The target was an SseB protein N-terminal domain-containing protein from Rubrobacteraceae, and the sequence used may represent a single domain of it. Its site comprised an exposed strand edge and the helices and loops on either side, against which a 71-residue minibinder was modelled. All structures and binding effects described here were computed, not measured.

Target sequence: MFEYLQGDEGYVLLGRMEGNVPGYLSYSADEGEVVCVFRGAAEAEEFYMHWRARIPGEGWGAVRPSTEDLIRVLENFDLVSVSPKPNPGVTEYLYTVEDFVRTLREPR

Starting binder: NEYVLSIDELIEAIKEAFRREAEELREESGLNVEVSFRRRGNSLFVKLYVPEEDEEPGVEFVVFFMIREER

Predicted complex (target, then binder):
Amino acid sequence: MFEYLQGDEGYVLLGRMEGNVPGYLSYSADEGEVVCVFRGAAEAEEFYMHWRARIPGEGWGAVRPSTEDLIRVLENFDLVSVSPKPNPGVTEYLYTVEDFVRTLREPR
Amino acid sequence: NEYVLSIDELIEAIKEAFRREAEELREESGLNVEVSFRRRGNSLFVKLYVPEEDEEPGVEFVVFFMIREER
């Protein structure tokens, strides 16, 4: 069963800008391309600080997109990692983008 | 800039920006910093890495850019 994630303000991404184009943190895994989403800015910052030596480039910060914009980003990926843990080599809770987007569009 | 860049042109501009970033890192660190790109439609996945330092982890971090057409 897919877990429904209800936050009071929605999800956060780690983002940076290149010119006027926003960029977002993701990773490649054997299972496919995975986008990192967080329940809050504090989670995102903790993750970033743990992994900063491995994360490309500078200028990263927490970004809280609208649900519509989040879905547009997610549709470019295979999987979503919700609140990824700062443990090396551990992939915790991966959801297919299809299942995750369904929870974003369906009120509960 | 009076000319609106196409999506293809914006993607190439981002690639060039990261090539310069890799070059700057190479100069600053003395390491063989490389960059790789993978395009998926109007989106671009970018990785900066140093081949000589790898034991490849199970996870490779990537910067994802999505270019949206403006009205």

In the starting complex, the binder's third strand ran along the target's strand edge, with binder E60, V62 and F64 making backbone hydrogen bonds to target S28, S26 and Y24, respectively. The binder's first helix lay against target R16, E18 and V21, while its second strand reached target P56 and F77. Each design was made from the running best, initially this starting binder, and compared with it.

The F64D variant of the binder was predicted to lose a great deal of affinity. In the third strand, the phenylalanine had rested against target V73, N76 and F77. Aspartate kept the backbone bond to target Y24 but, of those neighbours, touched only F77, and binder R68 lost its salt bridge to target D69. A short, charged side chain was probably a poor fit for this largely nonpolar patch.

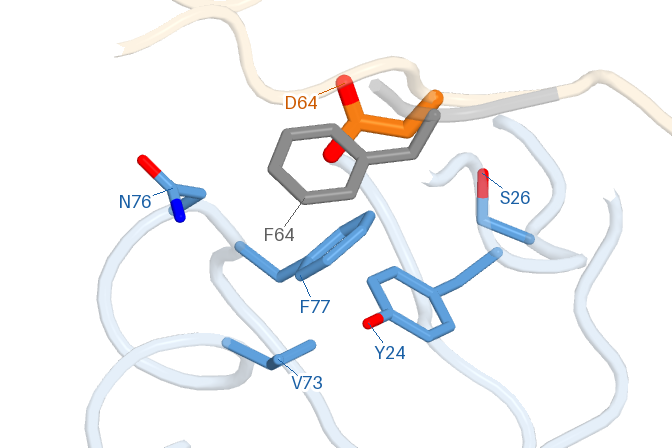
The F64D swap, with the old side chain in gray, the new one in orange, and target Y24, S26, V73, N76 and F77 in blue. The close-ups each come from a single predicted structure, whose polar contacts are dashed; the text counts only contacts that most of the models share.

Carrying F61S, the binder was expected to be weaker than the running best. This third-strand ring had nestled among target L25, F47, W51, R54 and I55, whereas serine hydrogen-bonded to the backbone of target R54 and touched P56. The new polar bond apparently could not repay the loss of hydrophobic burial.

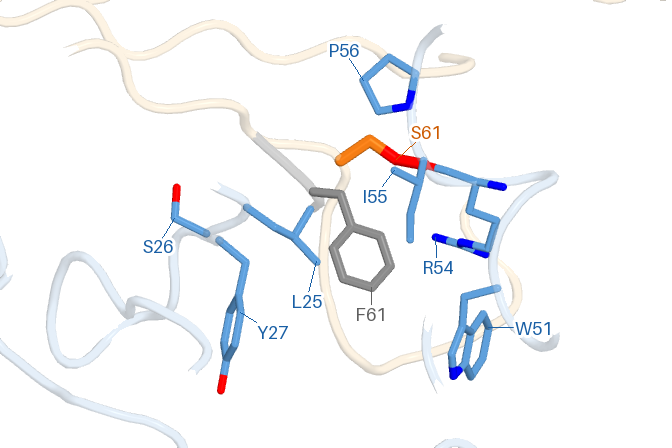
The F61S swap beside target L25, W51, R54, I55 and P56.

For the binder in complex with the target, S43R was modelled as an affinity-enhancing change. Serine in the second strand had only grazed target N76, but the longer arginine hydrogen-bonded to it. Elsewhere, binder L25 met target R54, binder E56 bonded to target H50, and binder E60 settled against target S28, so the gain need not have arisen locally. This design became the running best.

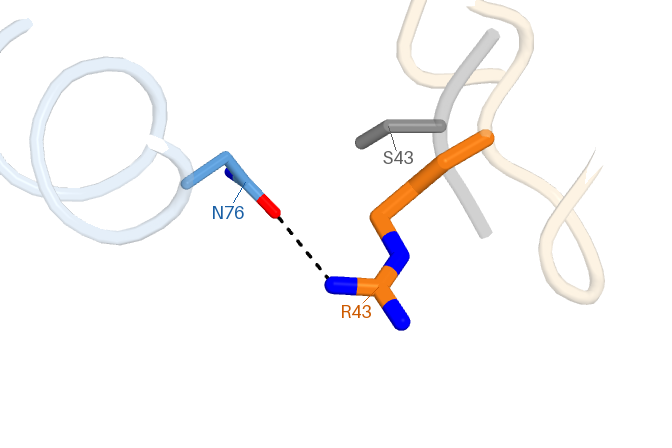
The S43R swap beside target N76.

For I14N with E56Q, binding was expected to fall sharply. Asparagine in the first helix still lay against target E18, as isoleucine had. In the binder's loop, glutamine gave up the hydrogen bond to target H50 and exchanged a salt bridge with target R54 for a hydrogen bond and packing. The backbone pairing of binder E60 with target S28 also disappeared. Either the lost charge or asparagine's poor fit to a helix could have contributed, but the swaps were not tested apart.

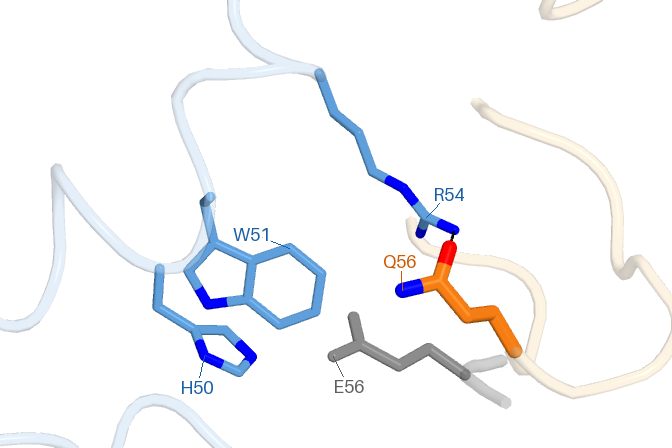
The E56Q swap beside target H50, W51 and R54.

When binding was computed for A22V with L31V, the result was a gain over the running best. In the first helix, valine 22 pressed against target P56, which alanine had scarcely reached, while valine 31 in the loop kept leucine's contact with target R54. Binder V33 no longer touched target P56. A closer nonpolar fit of the helix against the proline was plausible, although neither swap could be credited alone. Both were carried forward with S43R.

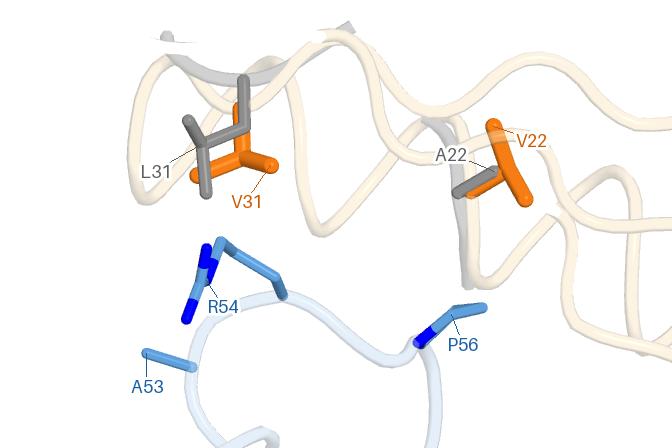
The L31V and A22V swaps beside target A53, R54 and P56.

The S29T variant was predicted to keep its affinity. Serine at this first-helix position had no stable contact with the target, and threonine only brushed target A53. Although binder F61 gained contact with target Y27, the added methyl group seemed too peripheral to matter, and the swap was not retained.

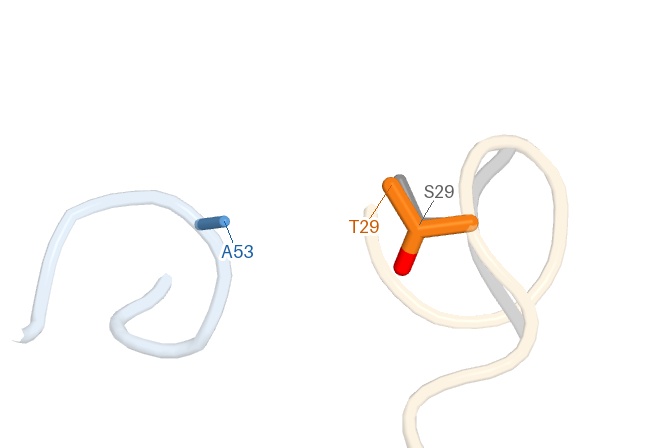
The S29T swap beside target A53.

Carrying L48I and M66L, the binder was expected to be no different from the running best, which stayed in place. Isoleucine in the second strand lay against target P56, as leucine had. In the third strand, leucine 66 lost methionine's contact with target R72 and only skimmed target V21 and P22, while binder I67 parted from V21. The result suggested some tolerance at this end of the strand.

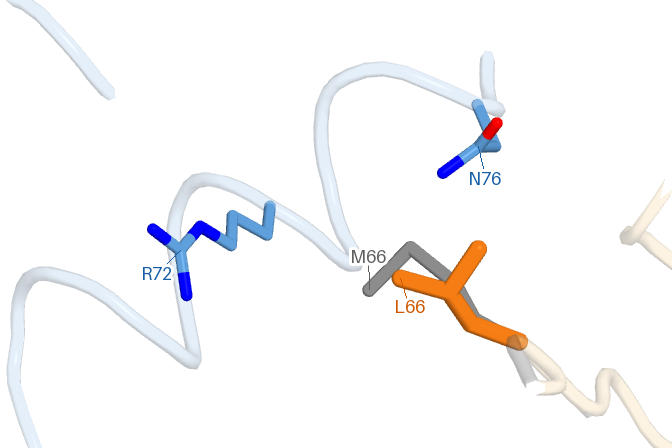
The M66L swap beside target R72 and N76.

In the modelled complex, R68H was an affinity-neutral change and was not kept. The loop arginine had formed a salt bridge with target D69 while lying near the positive charge of target R72. Histidine made no lasting contact, and binder I67 again left target V21. Removing an attraction and a repulsion together may have had little net effect.

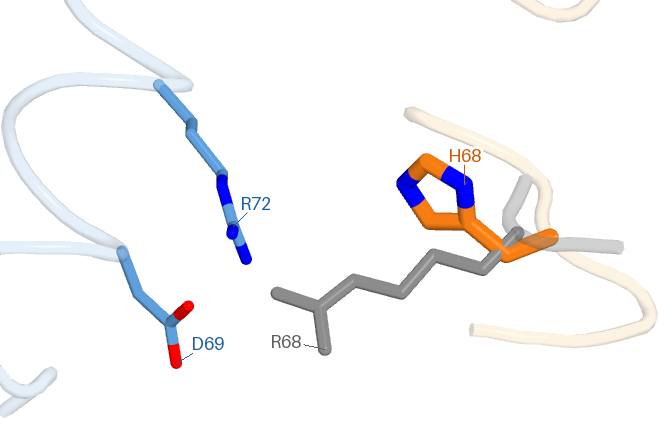
The R68H swap beside target D69 and R72.

For F18Y, binding was expected to hold. Phenylalanine in the first helix had leaned on target R16, whereas tyrosine hydrogen-bonded to it and reached target P56. Binder E21 and I67, however, lost their contacts with target P56 and V21, respectively. These changes possibly cancelled, and the running best stood.

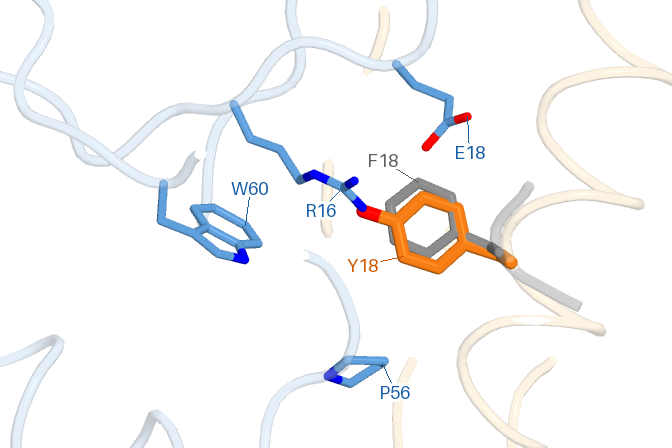
The F18Y swap beside target R16, E18, P56 and W60.

Computed binding for E60N came out at parity with the running best, which was again retained. In the third strand, asparagine preserved the backbone pairing with target S28 but dropped glutamate's additional hydrogen bond and packing there. Those extra contacts therefore appeared dispensable.

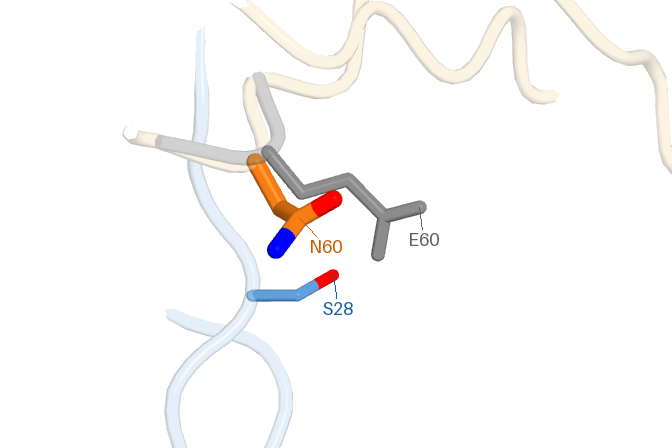
The E60N swap beside target S28.

The L25Y variant of the binder was predicted to lose affinity heavily. Leucine in the first helix had fitted against target R54 and P56. Tyrosine kept the proline contact but left R54, bonding instead to the backbone of target A53. Binder E56 lost its bond to target H50 and binder E21 its contact with target P56, though binder K47 gained a salt bridge to target E33. The larger ring may have disturbed the fit around this target loop.

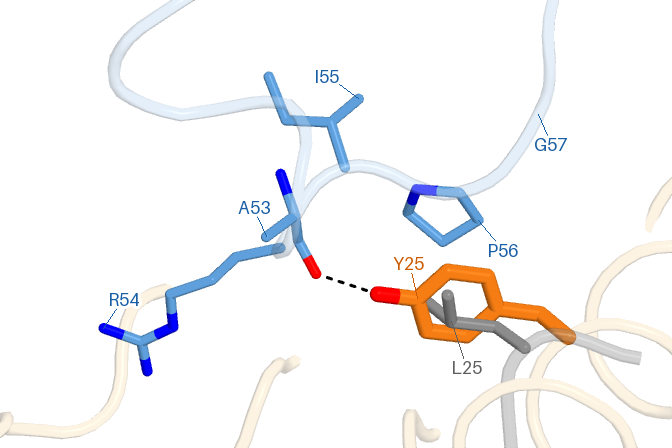
The binder's L25Y swap beside target A53, R54, I55, P56 and G57.

With R43E and F61M together, the binder was expected to be weaker than the running best. Glutamate 43 lost the hydrogen bond to target N76 and hardly reached that residue. Methionine 61 still met target L25, W51 and I55, but no longer F47. A flexible chain may have filled this hydrophobic cluster less well than a ring, although the two swaps' contributions could not be separated.

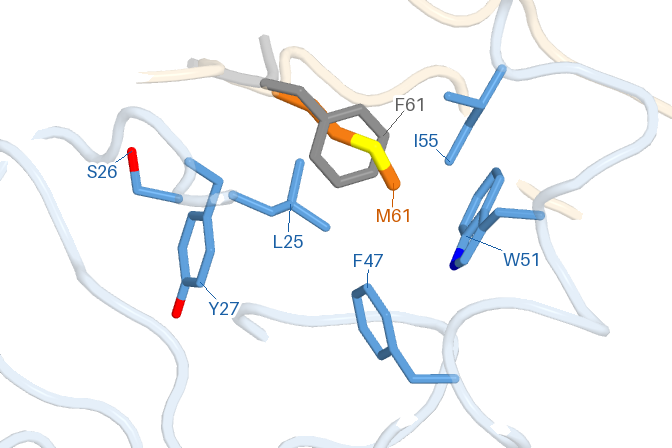
The F61M swap beside target L25, F47, W51 and I55.

In complex with the target, the reversion R43S was modelled as affinity-neutral. Serine lost the hydrogen bond to target N76 and made no persistent contact in its place. The contacts did not explain why arginine had helped earlier yet could now be removed without apparent cost. The running best kept R43.

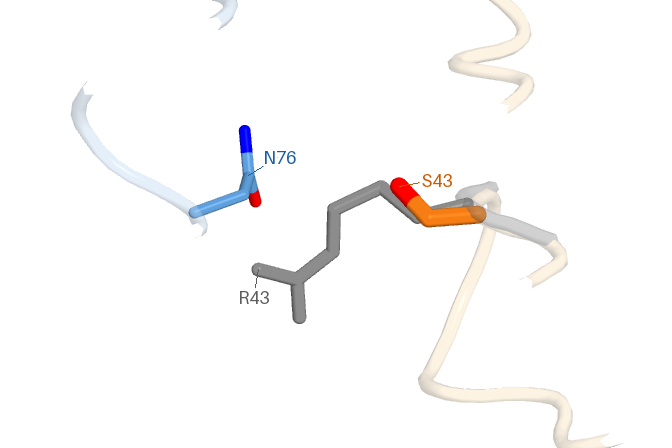
The R43S swap beside target N76.

For F61R, binding was expected to fall. Arginine remained against target L25 and W51 but lost phenylalanine's contacts with F47 and I55. Binder R38 gained a salt bridge to target E33, but binder E60 lost its backbone pairing with target S28, and binder E56 its bond to target H50. As with the serine and methionine designs, incomplete filling of the hydrophobic cluster was a plausible cause, here perhaps compounded by a charge.

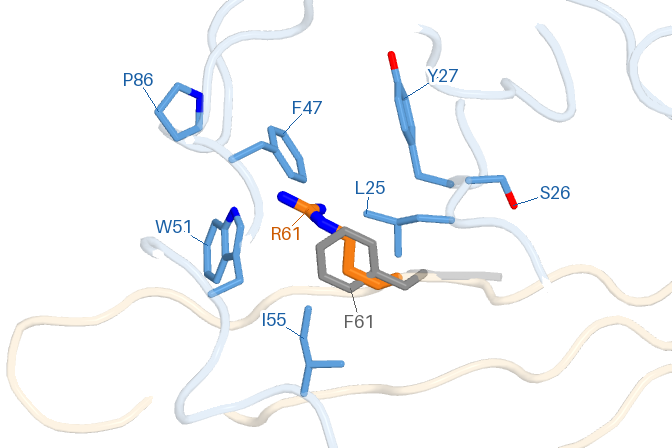
The F61R swap beside target L25, Y27, F47, W51 and I55.

When binding was computed for R43K with F64T, the result was a loss relative to the running best. Lysine still engaged target N76, through packing and a hydrogen bond to its backbone. Threonine kept the pairing with target Y24 and the contact with F77, and added a hydrogen bond to target S26, but left V73 and N76. This echoed the packing lost with F64D, although the threonine was not tested alone.

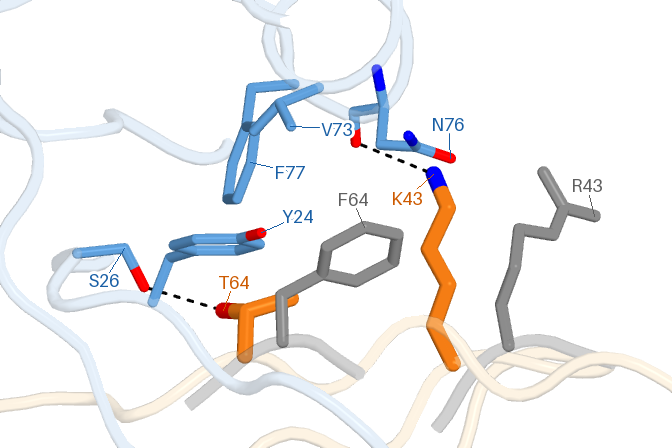
The F64T and R43K swaps beside target Y24, S26, V73, N76 and F77.

The M66E variant was predicted to keep its affinity and was not adopted. Glutamate replaced methionine's packing against target R72 with a salt bridge to the same residue. Charged groups must shed water to pair, which may explain why the exchange brought no net benefit.

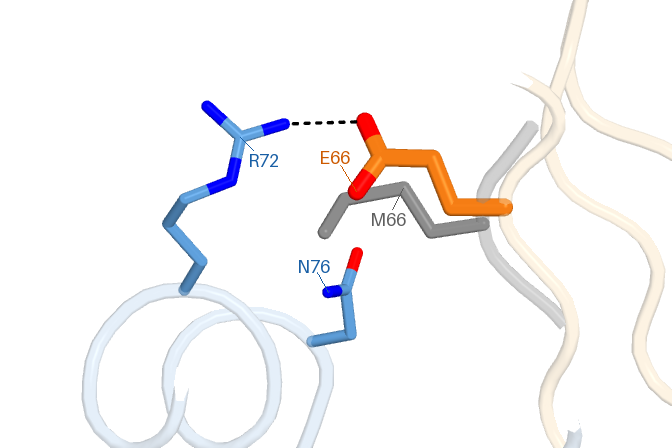
The M66E swap beside target R72 and N76.

The best design overall carried A22V, L31V and S43R. It was predicted to bind better than the starting binder, and its interface was modelled with confidence.

Final binder: NEYVLSIDELIEAIKEAFRREVEELREESGVNVEVSFRRRGNRLFVKLYVPEEDEEPGVEFVVFFMIREER

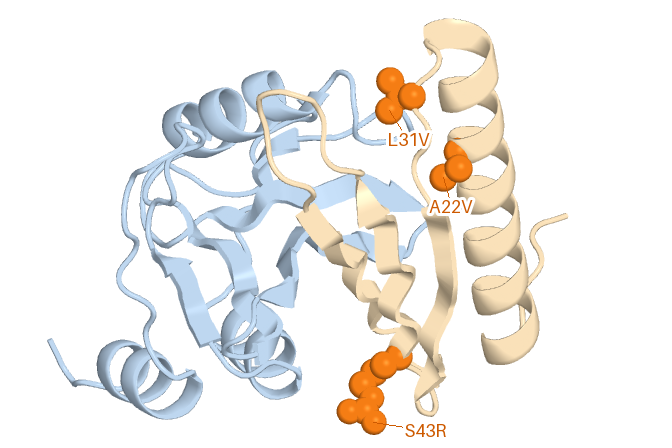
The whole final complex, with the target in pale blue, the binder in pale orange, and the side chains changed by A22V, L31V and S43R as orange spheres.

Taken together, the predictions favored a binder strand paired through its backbone with target Y24, S26 and S28 and anchored by aromatic side chains. Binder F61 filled the cluster of target L25, F47, W51 and I55, while binder F64 covered target V73, N76 and F77. Around target R54 and P56, they favored modest aliphatic side chains, namely binder L25 and the V22 and V31 pair. They also supported keeping a hydrophobic residue at binder position 14 and an acid at 56, although these were changed only together. Arginine suited binder position 43 without appearing essential, and positions 18, 29, 48, 60, 66 and 68 tolerated the swaps tried. The changes to avoid were a bulky ring at binder position 25 and small, polar or charged replacements at 61 and 64, where new hydrogen bonds did not appear to make up for lost nonpolar packing.